User: How can a helical binder cover a surface where aromatic and aliphatic side chains lie among charged and polar ones? My target is rubrerythrin from Orenia, and my design is an 84-residue minibinder.

Target: MNIYDFAIDFEQENKDYYEECAKQTRDSNLKRIFNYLAKEERRHEEIVKKLKQEEEVAEIESDILPKAAEVFKEIAKDISVNSEKPVQEDVNLYRKAVEMERSSYNFYQQKAEEVDNPVIQEAFLKLAKEEKRHEIIMDNIVEHLERPLNWIEDAEFNHLDEY

Starting binder: SEDEDEALEQFYTLRVDFLAHLIAGLKEHIAYLRPRIEAGESTARENRKFRTALVMLAYAQREHRYYQARLDAVRYRLWLYRNQ

Expert: It has to bury nonpolar surface without stranding polar groups away from water or a partner. All structures and binding effects here are model predictions, not experimental findings. Each mutant is compared with the baseline, the best design so far.

User: Does F18->N reduce the binder's affinity for the target?

Expert: No, predicted affinity stays about the same, so F18 is kept. On binder helix 1, its ring lies against target F72, I75, A76 and H144. Asparagine retains only F72. Nearby contacts rearrange, with binder L22 reaching target I79 and S80, which may compensate.

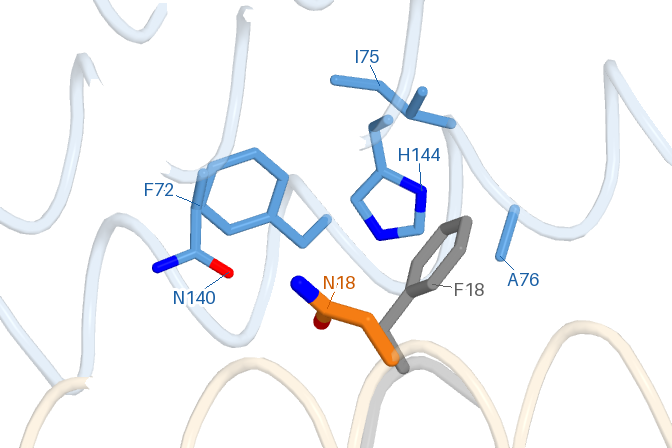
F18->N, with the old side chain in gray, the new one in orange, and target F72, I75, A76 and H144 in blue. Each close-up shows one of several predicted models, with close polar atoms joined by dashes; a bond that most other predictions lack is treated as absent in the text.

User: Judge F18->R: does binding drop?

Expert: Yes, predicted binding drops sharply, and F18 stays. The mutant cannot be placed reliably on the target. A likely reason is the cost of burying a charge in the largely nonpolar patch around target F72 and I75.

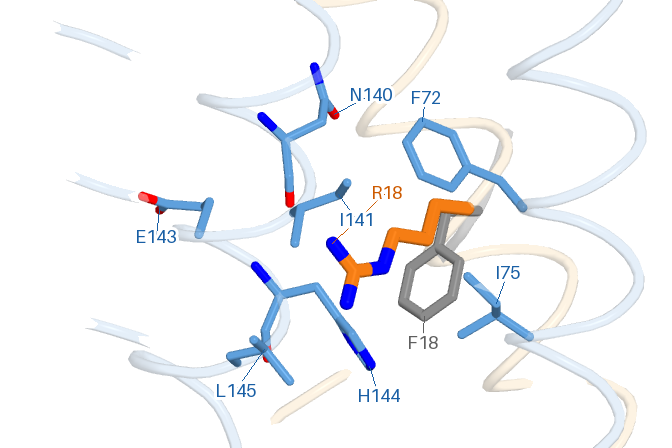
F18->R overlaid on the baseline pose, near target F72, I75 and H144.

User: Should I prioritize R62->N when choosing binders to make?

Expert: There is no particular reason to: modelled binding is unchanged, as is the baseline. R62, on binder helix 2, only grazes target W151, and asparagine finds no lasting contact, so there seems little to lose.

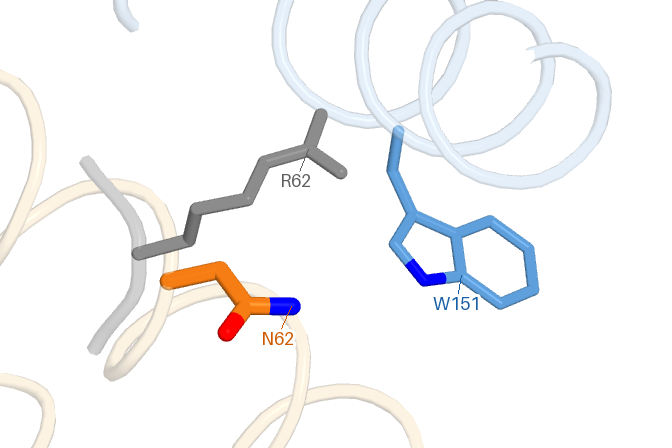
R62->N beside target W151.

User: Is the F11->H mutant a stronger binder than the baseline, or a weaker one?

Expert: Neither; it is predicted to bind equivalently, and F11 remains. This helix 1 ring rests on target I136, D139 and N140. Histidine keeps I136 and hydrogen-bonds to N140, while binder R15 trades its backbone hydrogen bond with target N140 for a salt bridge to E143. Gains and losses may cancel.

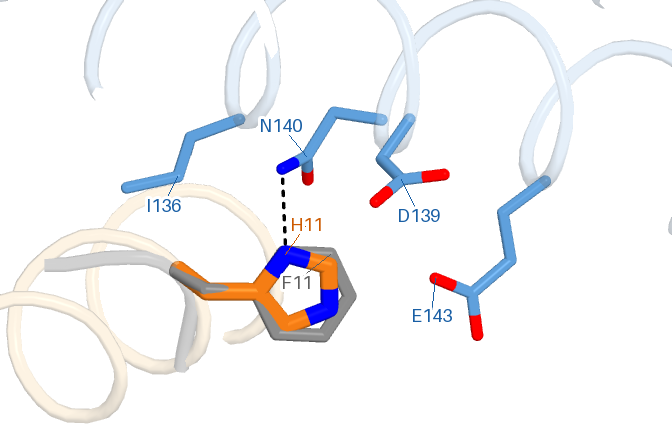
F11->H with target I136, D139, N140 and E143.

User: Would Y59->I be a step backward?

Expert: No, it is a predicted step forward and becomes the baseline. On binder helix 2, tyrosine contacts target R147, P148 and W151. Isoleucine touches only W151, and binder L22 picks up target I79. Perhaps a smaller side chain lets the helices settle more comfortably.

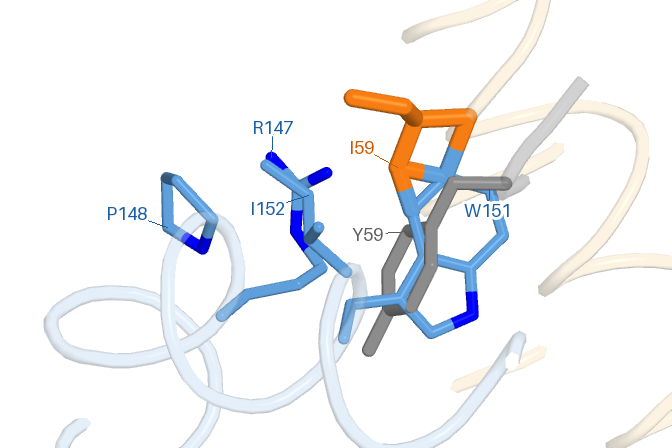
Y59->I with target R147, P148 and W151.

User: Does the L22->R mutant bind more tightly than this baseline?

Expert: No, computed binding is weaker, so L22 stays. From helix 1, leucine covers target I79 and S80. Arginine lies against target A76 and I79 and hydrogen-bonds to the backbone of I75 and A76, and the binder shifts. Those bonds may not repay the cost of pulling a charge out of water.

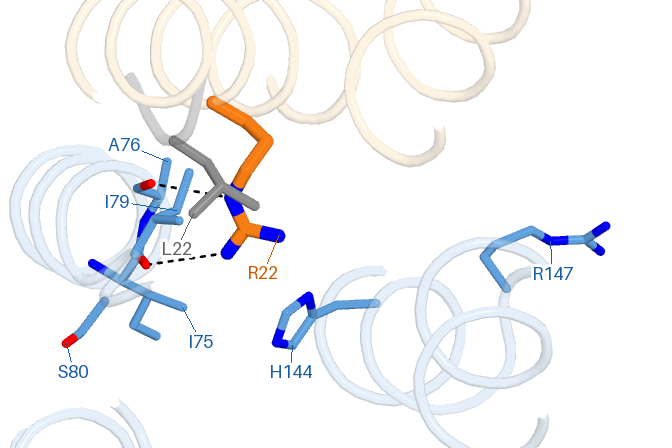
L22->R with target I75, A76, I79 and S80.

User: Does L14->R reduce affinity?

Expert: Yes, predicted affinity falls greatly, and the substitution is dropped. L14, on binder helix 1, nestles against target A69, F72 and N140. With arginine, no dependable pose emerges, suggesting that this mostly nonpolar spot cannot accommodate a long, charged side chain.

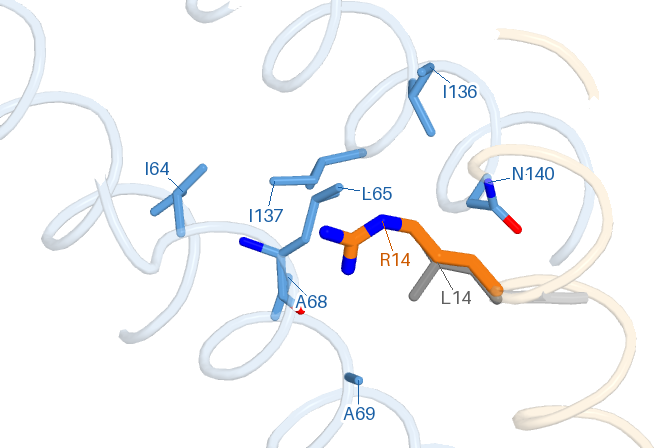
L14->R overlaid on the baseline pose, near target L65, A69 and N140.

User: Consider L26->P: does binding drop?

Expert: Yes, it is expected to drop, so L26 is retained. Leucine contacts target S80, whereas proline hardly reaches it, and binder L14 loses target F72. Proline lacks the backbone NH needed for helical hydrogen bonding, so it may distort helix 1.

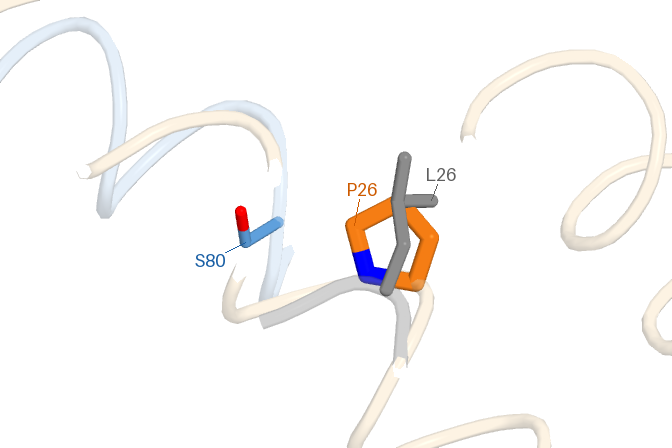
L26->P near target S80, with the old binder overlaid on the new pose.

User: Does H29->Q deserve priority?

Expert: Yes, predicted binding rises, and Q29 joins I59 in the baseline. On helix 1, histidine only brushes target S80 and V81, while glutamine settles against V81. Binder K49 gains a hydrogen bond to the backbone of target V81. Binder R45 forms a salt bridge with target E84, though it also nears the like-charged K85. The flexible amide may help the binder engage this helix end and loop.

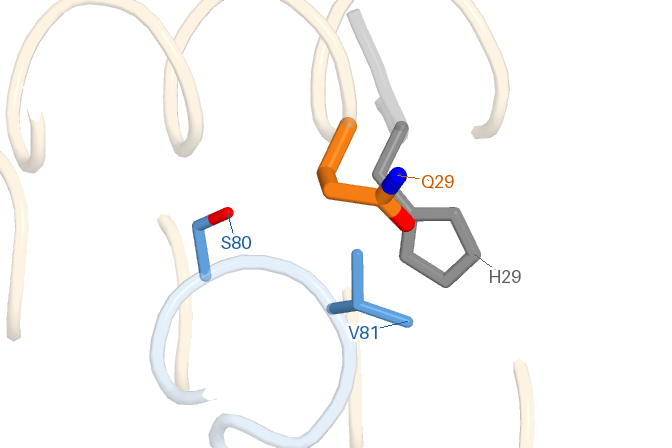
H29->Q with target S80 and V81.

User: Which better describes Q29->I, stronger or weaker?

Expert: Neither; modelled binding is equivalent, and Q29 stays. Isoleucine only skims target S80 and V81. Binder K49 loses contacts with target S83 and E84, while binder E63 gains target R147. Close packing on V81 therefore seems an incomplete explanation of glutamine's benefit.

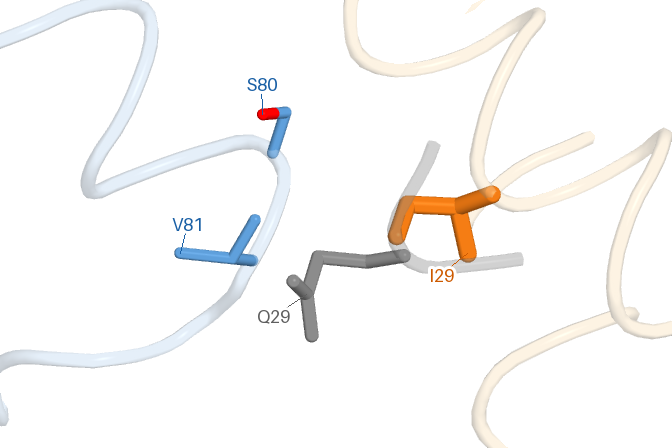
Q29->I with target S80 and V81.

User: Would F18->Y set the binder back?

Expert: No, the prediction is more like standing still, so F18 is kept. Phenylalanine now contacts target F72, I75, A76 and I79. Tyrosine keeps F72 and A76 and adds a hydrogen bond to target H144, which may offset the lost packing.

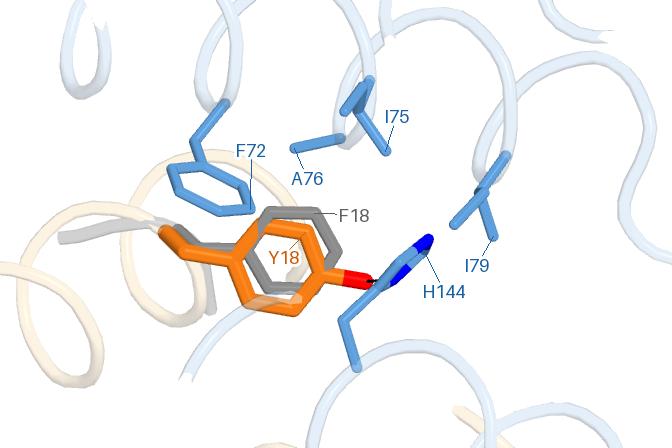
F18->Y with target F72, A76 and H144.

User: Does L22->F give tighter binding?

Expert: No, predicted binding is weaker, and L22 remains. Leucine here touches target I79, S80 and W151, while phenylalanine touches A76, I79 and N82. Binder F18 loses target I79, and binder Q29 loses target V81, so the bulky ring may disturb its neighbours' fit.

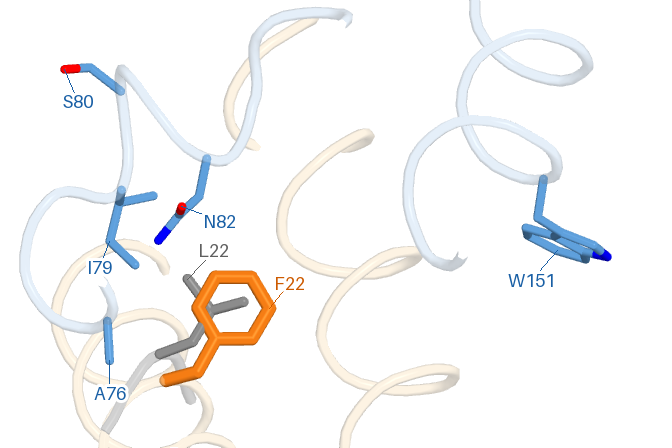
L22->F with target A76, I79, S80, N82 and W151.

User: Does L14->M lower affinity?

Expert: No, computed affinity is much the same, and L14 stays. Methionine preserves the contacts with target F72 and N140 and exchanges A69 for A68. Being uncharged and hydrophobic, it plausibly does leucine's job where arginine cannot.

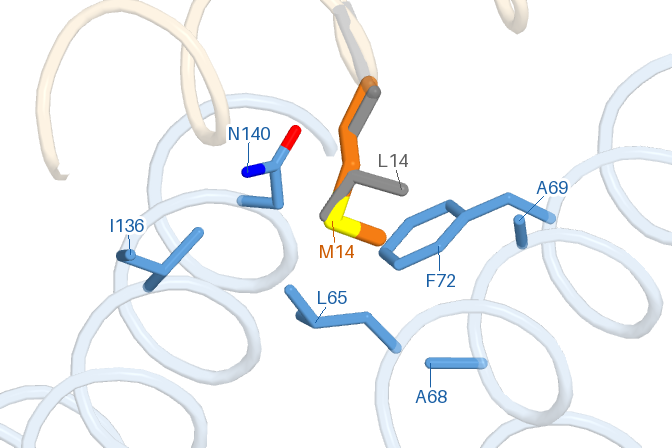
L14->M with target A68, A69, F72 and N140.

User: Judge I59->N: does binding fall?

Expert: No, predicted binding climbs, and N59 enters the baseline. Both side chains rest against target W151. Binder R15 gains hydrogen bonds with target N140 and H144, and binder V55 reaches target I152, although binder Y67 loses its hydrogen bond to target E143. A compact polar residue may allow better seating, but its own contact does not explain the gain.

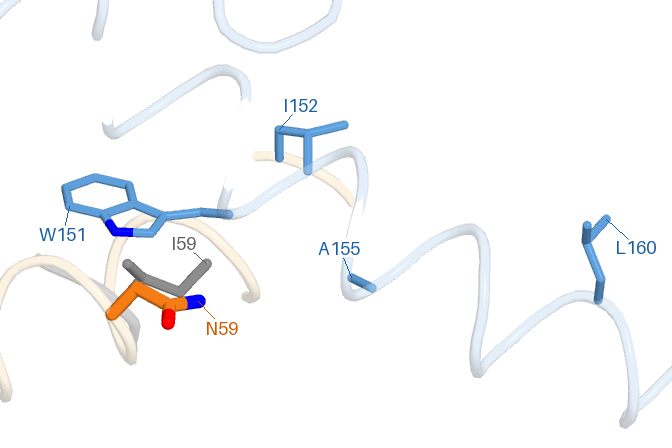
I59->N with target W151, I152 and A155.

User: Should I prioritize F18->P?

Expert: No, deprioritize it and keep F18; predicted binding falls. Proline retains target F72 and H144 but gives up I75, A76 and I79. Since asparagine also sheds contacts here without a penalty, albeit in an earlier baseline, strain on helix 1 is the likelier cause.

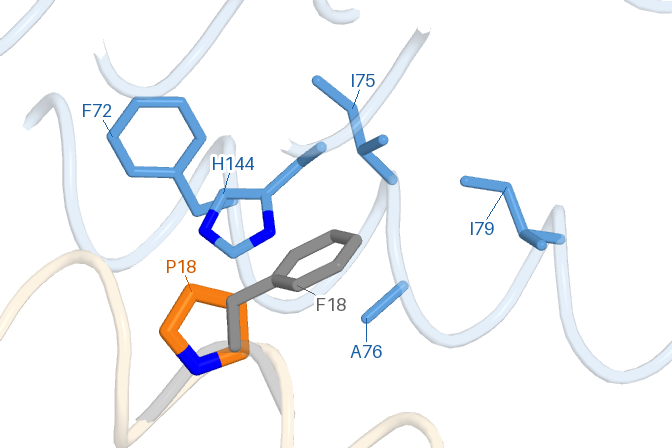
F18->P with target F72, I75, A76, I79 and H144.

User: Is H21->M stronger or weaker than the baseline?

Expert: Neither; it is expected to bind equivalently, so H21 stays. On helix 1, histidine leans on target K73. Methionine keeps that contact and adds target A76, apparently too little to matter.

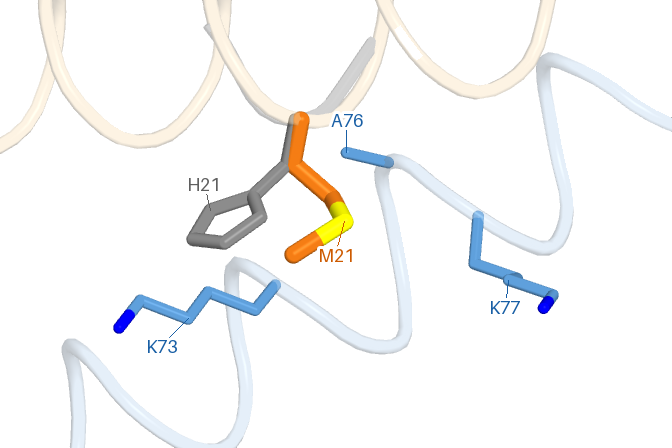
H21->M with target K73, A76 and K77.

User: Which design comes out best, and what does this target want?

Expert: The best carries H29->Q + Y59->N, the latter reached through isoleucine. It is predicted to bind far better than the starting design, with a confidently modelled interface.

Its sequence: SEDEDEALEQFYTLRVDFLAHLIAGLKEQIAYLRPRIEAGESTARENRKFRTALVMLANAQREHRYYQARLDAVRYRLWLYRNQ

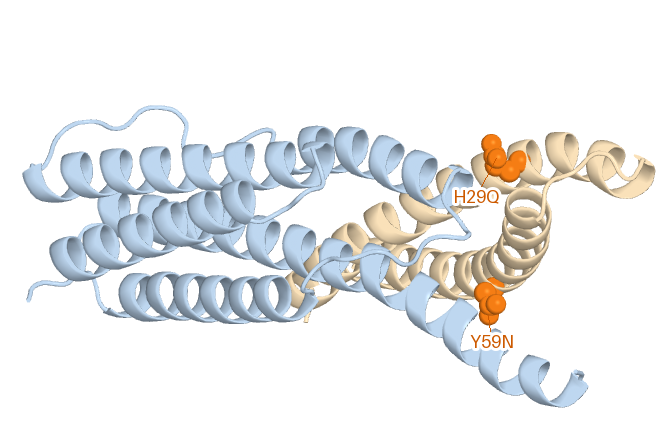
The whole complex, with the target in pale blue, the binder in pale orange, and the H29->Q + Y59->N side chains as orange spheres.

The predictions favor an uncharged, largely hydrophobic stripe on binder helix 1, where L14, F18 and L22 cover target A69, F72, I75, A76 and I79. Position 14 accepts leucine or methionine, position 18 tolerates tyrosine and even asparagine, and position 22 prefers leucine to phenylalanine or arginine. Alongside, binder F11 and R15 engage the polar stretch around target N140, and histidine serves equally at 11.

At binder position 29, near target V81, glutamine is favored over histidine, with isoleucine comparable to glutamine. On helix 2, R45 and K49 meet the target loop around E84, while M56, N59, A60 and E63 gather around target W151. Position 59 does best with compact, polar asparagine, followed by isoleucine and then tyrosine.

The predictions argue against arginine at binder positions 14, 18 and 22, proline at 18 and 26, and extra bulk at 22. They also caution against judging a side chain simply by how much of the target it touches.